Shaping a nanobody against a bacterial four helix bundle protein

The surface this nanobody covered was a largely helical face of a bacterial four helix bundle protein, with aromatic and leucine side chains in the middle and charged residues around them. Every structure here was computed, and each mutation was judged from a predicted interface, with nothing measured.

Target sequence: MPHAFDKLEVWKRSFNLTLRIYLEFEKYPIYALREQILRSSLSIPSNIAEGAERSSNKDFIRFLHIAKGSSAELRTQLMLVEKLNNHSSKTVTEMIKELNEISSMLHGLIERLKQQL

Starting nanobody: QVQLVESGGGLVQPGGRLRLSCAASGFTSPIIMAQWYRQSPGTERELVAAIMVKGGPTDYGDSVKGRFTISRDNAKTTVYLEMNSLKPEDTATYYCSAIIDYRIYWGRGTQVTVSS

Predicted starting complex, target first:
Amino acid sequence: MPHAFDKLEVWKRSFNLTLRIYLEFEKYPIYALREQILRSSLSIPSNIAEGAERSSNKDFIRFLHIAKGSSAELRTQLMLVEKLNNHSSKTVTEMIKELNEISSMLHGLIERLKQQL
Amino acid sequence: QVQLVESGGGLVQPGGRLRLSCAASGFTSPIIMAQWYRQSPGTERELVAAIMVKGGPTDYGDSVKGRFTISRDNAKTTVYLEMNSLKPEDTATYYCSAIIDYRIYWGRGTQVTVSS
């Protein structure tokens, strides 16, 4: 059985990361990359919440995999931002670190849920 | 054009209550995330409460947890902040914010003043 605290914590952190990303990137000049970053970031908390509403652990795992895939996509897009700037900003570096932690939390939650099937 | 309009602010005594409303209009896509921020004089804007509108997970800032409740109407076009046990430290301009169609939108804010 997944712990309610664990799934709530990963949602809270991903939700807050999404807000930070929207605030940071609302004026980012490269339109196509901005749109991908905004979509990927929103997908993480959205899929965690959708999966948490499902009645079975199999369905929850499916949505958590989608969220984890979106986290990997967002990580790549943020790394691309750093490459295009030819410089690591403190803000983007902290976002990548937070995203790595969220991805680890998603992985752990998925593995615990699989053990309960 | 998307508009967020806050209402329900005002002057209230310590220990009192207020209910803030944020009416959203001018959109066809659903609201995905909604939140309340506040900014006190001399401080940075801080997140007060947040809700994933579909599904309903919520989060709160530590200083308001247990006293404030975020919610939404059945049509999911109005977001509320129920504020109980108000303290002078809650004095701030309160801003509604929402993510709609992959954009973040802001209201103009409503003033809440808690004073005896």

Numbering runs sequentially along each chain, not by an antibody scheme. At the start, the binder's Met33 in CDR1 lay against target Phe15, Thr18, Leu19 and Leu42. In CDR2, Met52 covered target Trp11, Phe15, Pro45 and Ser46, while in CDR3, Ile99 and Ile104 met target Tyr22. All mutations were made in the binder, each round building on the running best.

Round 1 changed methionine 33 to phenylalanine, isoleucine 51 to phenylalanine, glycine 55 to proline and tyrosine 102 to histidine, and the variant was predicted to bind far more weakly. It could not be placed reliably on the target. A rigid ring may have fitted poorly where flexible Met33 had lain, but no mutation was tested alone.

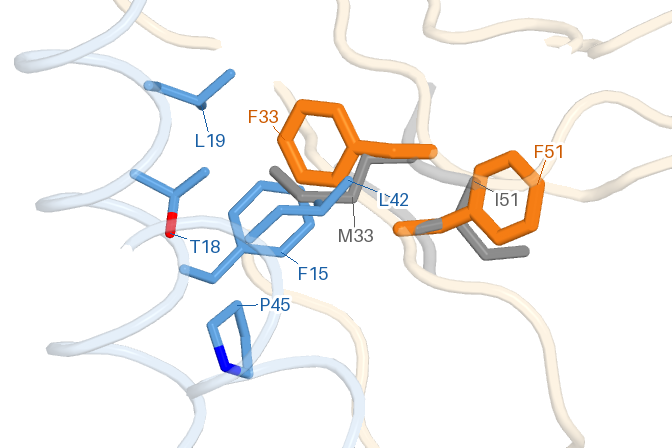
Methionine 33 and isoleucine 51 to phenylalanine, overlaid on the earlier pose near target Phe15 and Leu19, with old side chains gray, new ones orange and target residues blue. Each close-up shows one of several predicted models, with close polar atoms joined by dashes; the description keeps to bonds found in a majority of the models.

Round 2 tried tyrosine 102 to phenylalanine and arginine 103 to isoleucine, which was expected to hurt badly. Tyr102 had rested on target Arg39 and Leu42, and Arg103 had sat near target Arg34. Removing that like-charge pairing sounded helpful, so the old contacts did not explain the result, and no dependable new pose emerged.

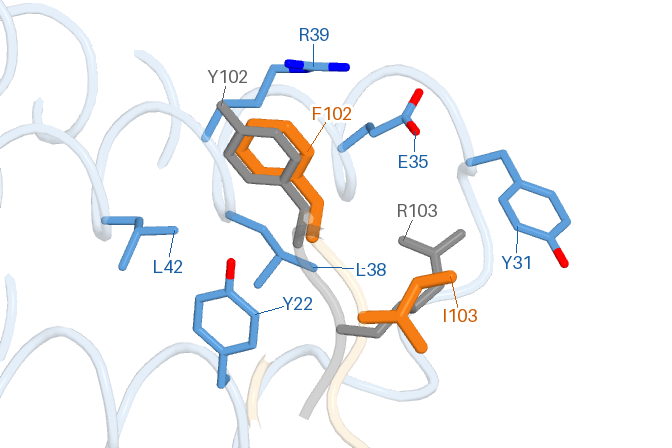
Tyrosine 102 to phenylalanine and arginine 103 to isoleucine, near target Tyr22, Arg39 and Leu42.

Round 3, alanine 34 to serine with glycine 55 to alanine, left the nanobody less likely to bind, by the model. Ala55 gained packing against target Ala49, but position 34 lost its faint contact with target Phe15, and binder Asp59 lost its salt bridge to target Lys12. The starting design remained the running best.

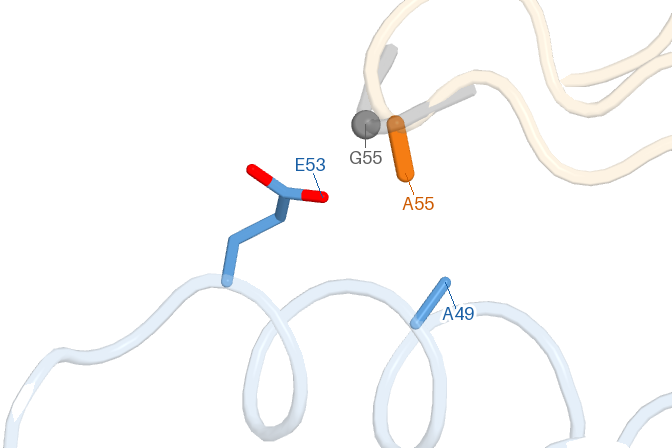
Glycine 55 to alanine, beside target Ala49 and Glu53.

Round 4 changed glycine 55 to tyrosine and proline 57 to isoleucine, both in CDR2, and predicted binding tightened. Where glycine had only grazed target Glu53, Tyr55 lay across target Ala49, Glu50 and Glu53 and hydrogen bonded to Glu50. Ile57 kept proline's contacts with target Trp11 and Ala49 and added Phe5. Tyrosine, a broad ring with a polar tip, plausibly suited this partly nonpolar, partly acidic patch. Both mutations were carried forward.

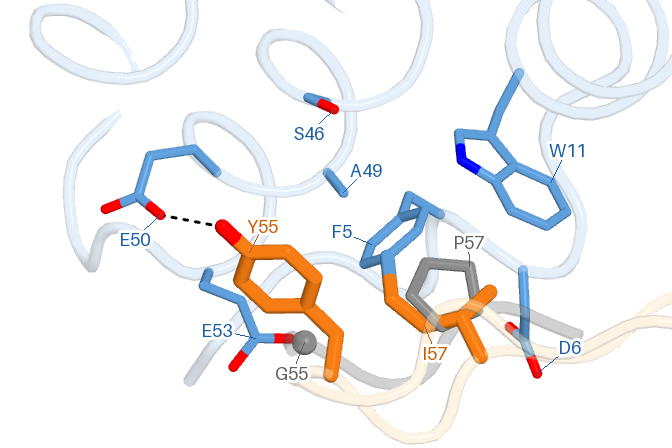
Glycine 55 to tyrosine and proline 57 to isoleucine, among target Phe5, Trp11, Ala49 and Glu50.

Round 5 took isoleucine 57 to methionine and threonine 58 to phenylalanine, a pair expected to help. Met57 held on to target Trp11 and Ala49 but no longer packed against Phe5, and Phe58 merely brushed Trp11, as threonine had. Binder Asp59 picked up packing on target Phe15. These small shifts did not clearly explain the gain, but the variant became the running best.

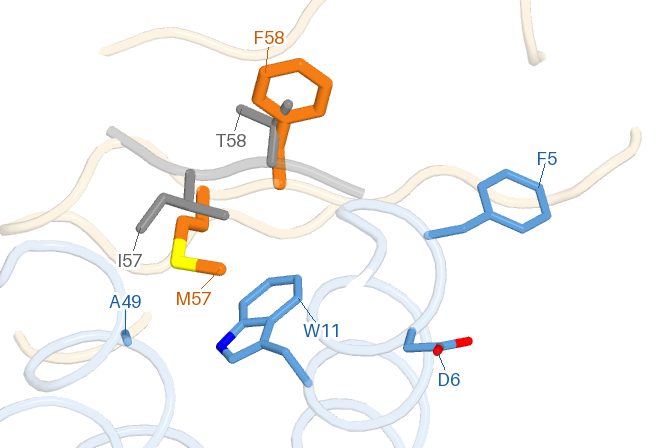
Isoleucine 57 to methionine and threonine 58 to phenylalanine, near target Phe5, Trp11 and Ala49.

Round 6 combined glycine 56 to asparagine, methionine 57 to glycine, phenylalanine 58 back to threonine and tyrosine 102 to aspartate, and was predicted to bind more tightly. Asp102 traded tyrosine's packing for a salt bridge with target Arg34, though it also sat near the like charge of target Glu35. In CDR2, position 57 gave up its packing, Thr58 made a backbone hydrogen bond to target Asp6, and Tyr55 reached target Phe5. Glycine may have let the loop settle differently.

The gains apparently outweighed several losses: binder Met33 left target Leu42, and binder Lys54 and Asp59 lost their salt bridges to target Glu50 and Lys12. All four mutations were kept.

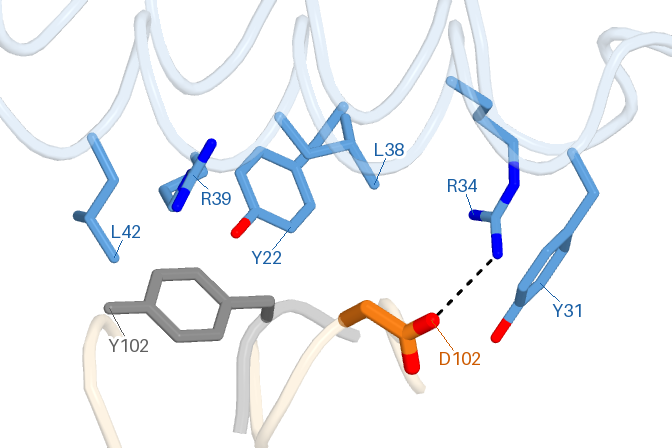
Tyrosine 102 to aspartate, near target Arg34, Arg39 and Leu42.

Round 7 introduced isoleucine 32 to valine, methionine 33 to tyrosine, threonine 58 to leucine and isoleucine 104 to valine. By the model, binding became far less likely, with no trustworthy pose. The valines shortened side chains that had touched target Leu42, Leu23 and Glu26, and position 33 again received a ring, perhaps too bulky beside target Phe15 and Leu19.

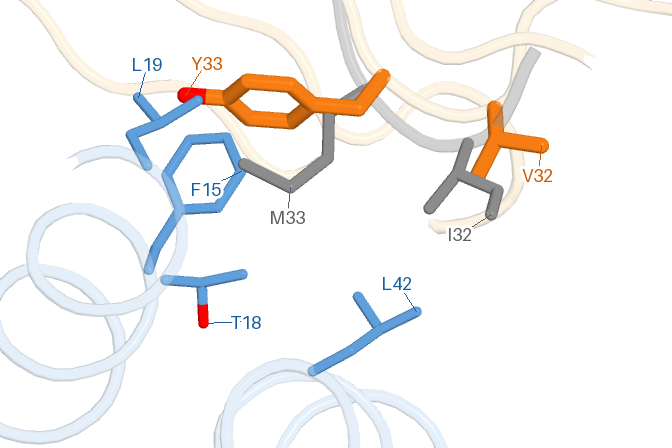
Methionine 33 to tyrosine and isoleucine 32 to valine, overlaid on the earlier pose by target Phe15, Leu19 and Leu42.

In round 8, glycine 57 to valine, arginine 103 to tyrosine and isoleucine 104 to lysine were expected to hurt greatly. The complex was too uncertain to read. Lysine put a charge where Ile104 had leaned on target Leu23, which may have been costly despite target Glu26 nearby, and valine may have restricted the CDR2 backbone.

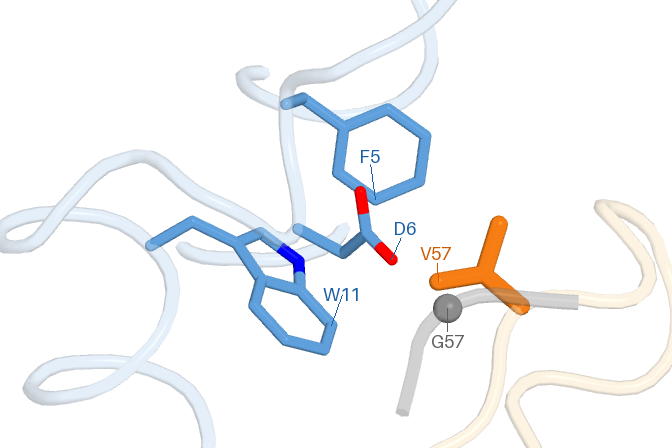
Glycine 57 to valine, beside target Phe5, Asp6 and Trp11.

Round 9 paired tyrosine 55 to threonine with glycine 57 to aspartate, and predicted binding was much weaker. No reliable placement was found. Threonine was probably too short to span target Phe5, Ala49, Glu50 and Glu53 as tyrosine had, and Asp57 could have been repelled by target Asp6.

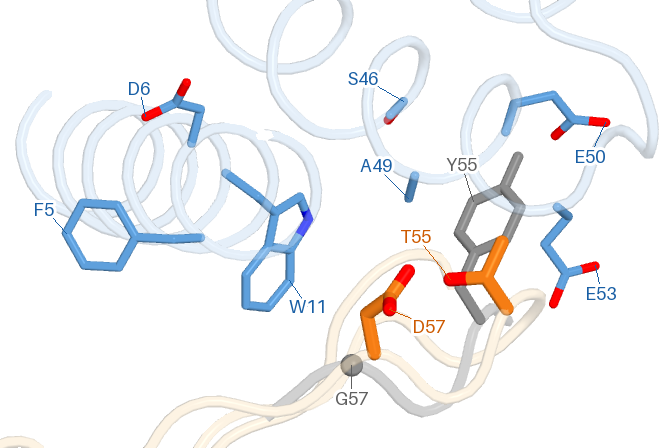
Tyrosine 55 to threonine and glycine 57 to aspartate, near target Phe5, Asp6 and Glu50.

Round 10 changed alanine 50 to lysine, tyrosine 55 to arginine and isoleucine 104 to proline, making the design far less likely to bind, by the model. Arginine might have suited target Glu50 and Glu53, but there was no credible pose to show it. Lysine brought a long, charged chain to where Ala50 had met target Phe15, and proline could have distorted CDR3. The round 6 design was still the running best.

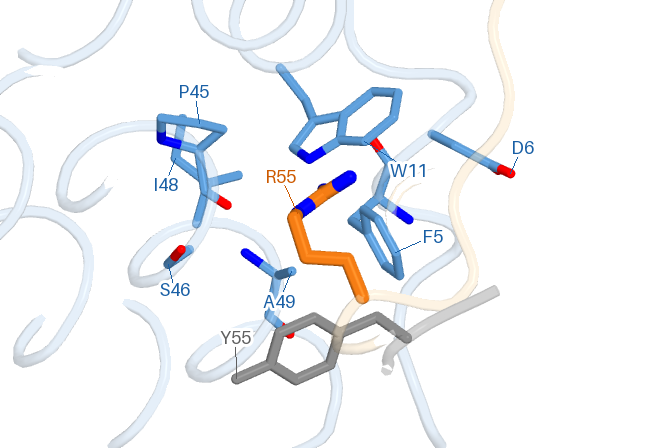
Tyrosine 55 to arginine, overlaid on the earlier pose near target Phe5, Trp11 and Ala49.

Round 11 made methionine 52 to leucine, isoleucine 99 to valine and aspartate 101 to serine, and the result was predicted to bind more tightly. Leu52 stayed on target Trp11 and Phe15 while releasing Pro45 and Ser46. Val99 still packed against target Tyr22, and Ser101 skimmed it as aspartate had. Elsewhere, binder Met33 and Ile104 gained packing on Tyr22 and binder Tyr55 on target Ser46, although binder Asp59 came off Phe15. The more compact side chains may have let their neighbors seat better. All three were carried forward.

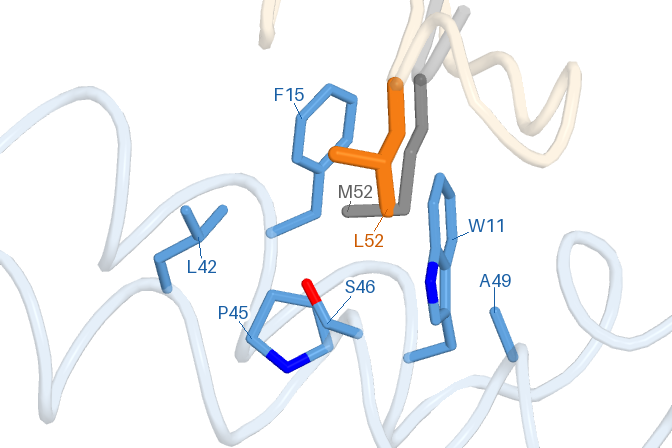
Methionine 52 to leucine, among target Trp11, Phe15, Pro45 and Ser46.

Round 12, tyrosine 55 to valine with glycine 57 to leucine, was expected to hurt severely. The nanobody had no convincing position on the target. Valine could offer neither tyrosine's reach across target Phe5, Ser46 and Ala49 nor a side-chain hydrogen bond to target Glu50, though Leu57 may have shared the blame.

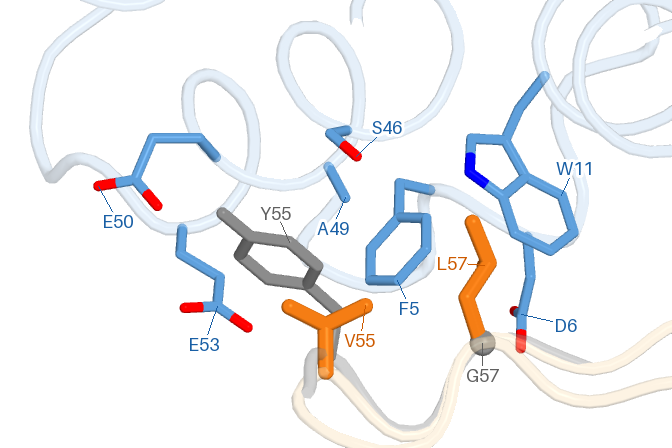
Tyrosine 55 to valine and glycine 57 to leucine, overlaid on the earlier pose by target Phe5, Trp11 and Glu50.

Round 13 tried alanine 50 to isoleucine, leucine 52 to tryptophan and aspartate 59 to asparagine, and was predicted to bind far more weakly. Yet each new residue added contacts: Ile50 with target Asn16 and Leu19, Trp52 with target Pro45 and Ser46, and Asn59 through a hydrogen bond to Asn16. Meanwhile binder Met33 left target Tyr22, and binder Tyr55 lost packing on target Ser46 and Glu50. Extra bulk in the center may have pushed those neighbors out of place.

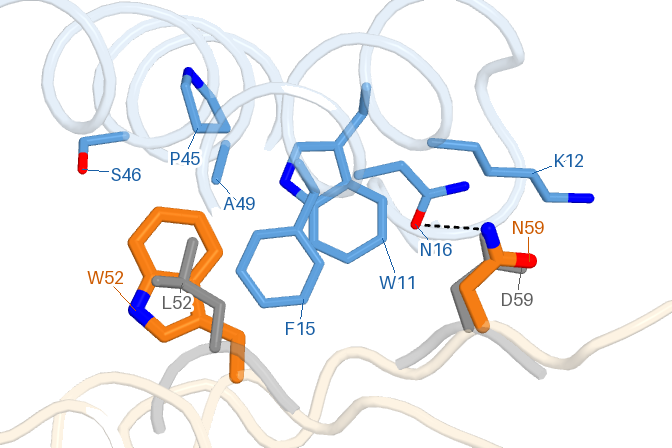
Leucine 52 to tryptophan and aspartate 59 to asparagine, near target Trp11, Lys12, Phe15 and Asn16.

Round 14 brought isoleucine 51 to phenylalanine, tyrosine 55 to tryptophan, valine 99 to leucine and aspartate 102 to asparagine. The model rated binding much less likely. The first three positions kept their contacts. In the running best, however, Asp102 had a hydrogen bond to target Tyr31, plus a salt bridge and backbone hydrogen bond with target Arg34, whereas neutral Asn102 bonded to target Tyr22 and Glu35. The missing charge was a reasonable suspect, though binder Met33 and Asp59 also lost packing on target Tyr22 and Lys12.

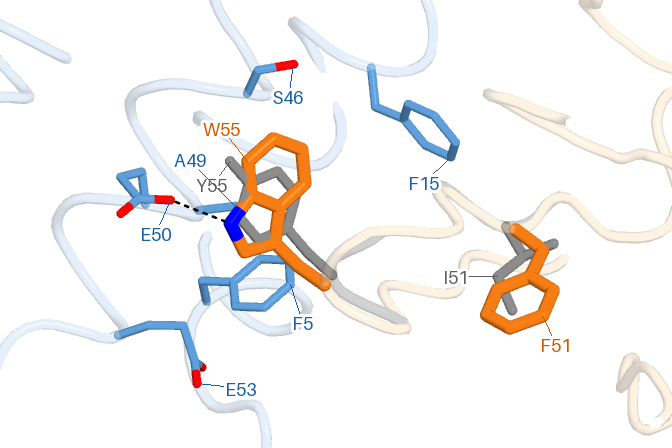
Tyrosine 55 to tryptophan and isoleucine 51 to phenylalanine, near target Phe5, Phe15 and Glu50.

Round 15 changed glycine 57 to isoleucine, serine 101 to aspartate and aspartate 102 to phenylalanine, which was expected to hurt a great deal. No firm pose resulted, and phenylalanine could not have kept the salt bridge to target Arg34. Ile57 and Asp101 had both appeared in earlier running bests, which cast suspicion on Phe102, although their surroundings had since changed.

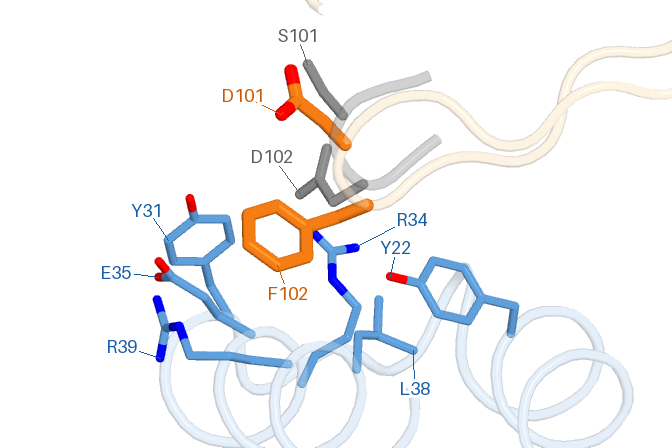
Aspartate 102 to phenylalanine and serine 101 to aspartate, near target Tyr22, Tyr31 and Arg34.

With alanine 50 to valine, asparagine 56 to valine, aspartate 102 to asparagine and isoleucine 104 to leucine, round 16 gave much weaker predicted binding. The valines kept the contacts of the residues they replaced. Asn102 again abandoned target Tyr31 and Arg34 for Tyr22 and Glu35, also touching Leu38. Leu104 held target Leu23, now joined by binder Trp106, but lost Tyr22, and binder Tyr55 slipped off target Ser46. The new contacts seemed a poor exchange for the charged pair.

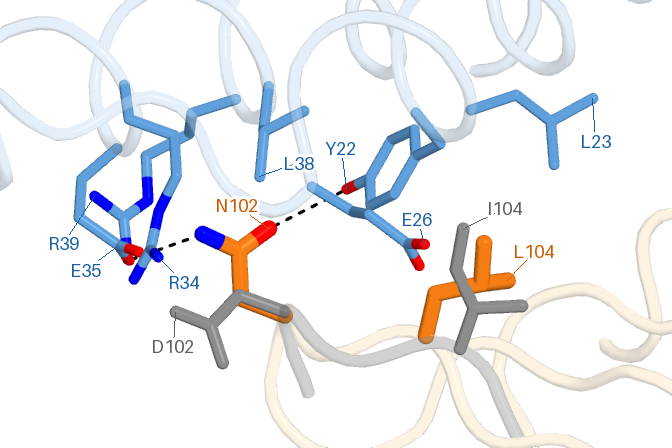
Aspartate 102 to asparagine and isoleucine 104 to leucine, near target Tyr22, Leu23, Arg34 and Glu35.

Round 17 made glutamine 35 to leucine and glycine 57 to arginine, leaving the design far less likely to bind, by the model. Both original residues had touched the target only lightly, and the variant's placement was uncertain, so contacts explained little. The loop may by then have depended on glycine's flexibility.

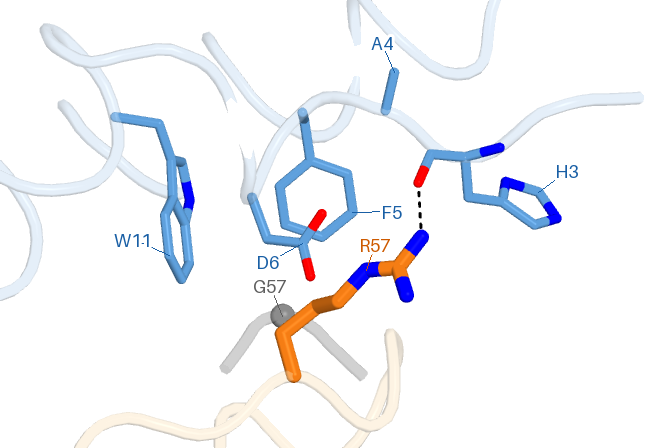
Glycine 57 to arginine, beside target Phe5, Asp6 and Trp11.

In round 18, alanine 50 to leucine and aspartate 102 to valine were expected to hurt heavily. Leu50 still met target Phe15, but Val102 lost all of aspartate's polar bonds and only grazed target Tyr22, Glu35 and Leu38. Binder Met33 shifted from Tyr22 to target Leu42, and binder Ile104 and Tyr55 also lost some packing. A new backbone hydrogen bond between binder Ser101 and Tyr22 evidently did not compensate.

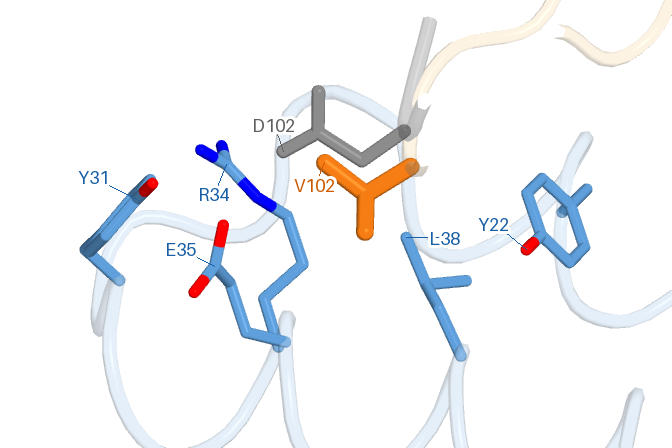
Aspartate 102 to valine, near target Tyr31, Arg34 and Glu35.

Round 19 changed methionine 33 to arginine and alanine 50 to glycine, and the variant was predicted to bind far more weakly, with no dependable pose. Arginine probably brought an unpaired charge to the nonpolar patch around target Phe15 and Leu19, while glycine removed the methyl group that had rested on Phe15.

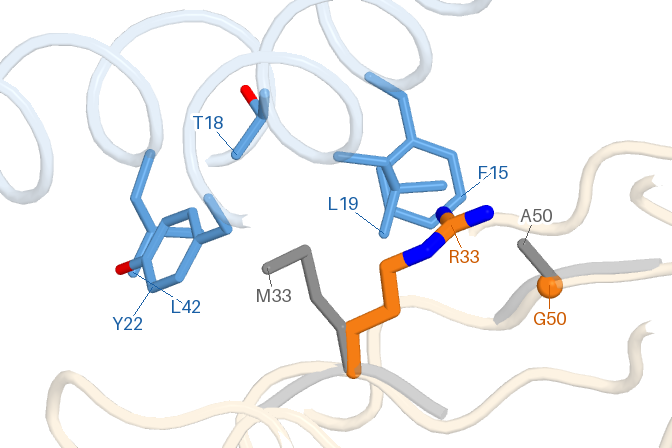
Methionine 33 to arginine and alanine 50 to glycine, overlaid on the earlier pose by target Phe15, Leu19 and Tyr22.

The best design overall came from round 11 and was predicted to bind far more tightly than the start, with a confidently modelled interface. It differed from the start by carrying Leu52, Tyr55, Asn56, Gly57, Val99, Ser101 and Asp102.

Final nanobody: QVQLVESGGGLVQPGGRLRLSCAASGFTSPIIMAQWYRQSPGTERELVAAILVKYNGTDYGDSVKGRFTISRDNAKTTVYLEMNSLKPEDTATYYCSAVISDRIYWGRGTQVTVSS

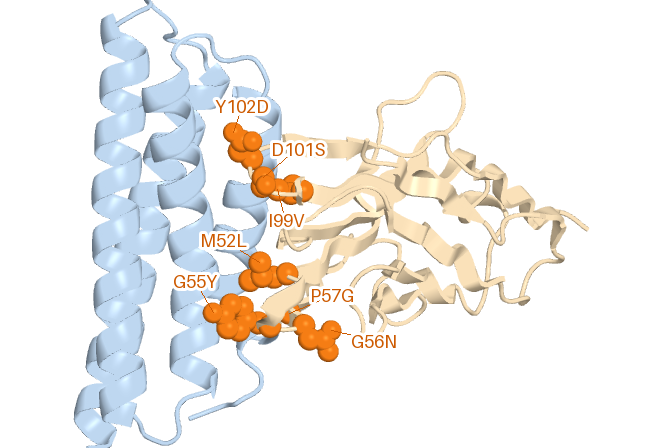
The whole final complex, with the target pale blue, the binder pale orange and side chains that differ from the start as orange spheres.

Against this target, the predictions favored a center of modest nonpolar side chains: binder Met33, Ala50 and Leu52 over target Trp11, Phe15 and Leu19, binder Ile32 on target Leu42, and binder Val99 and Ile104 around target Tyr22. At one edge they favored binder Tyr55, packing broadly and hydrogen bonding to target Glu50, alongside a flexible Gly57 and a backbone hydrogen bond between Thr58 and target Asp6. At the other they favored a small acid, binder Asp102, facing target Arg34 and Tyr31.

They disfavored variants with a ring or charge at binder position 33, a replacement for Ala50, or added central bulk, even when it made new contacts. Once Tyr55, Gly57 and Asp102 were in place, every variant that replaced one of them was predicted to bind much more weakly. Because mutations always came in groups, these preferences were inferences from recurring patterns, with no single residue's contribution isolated.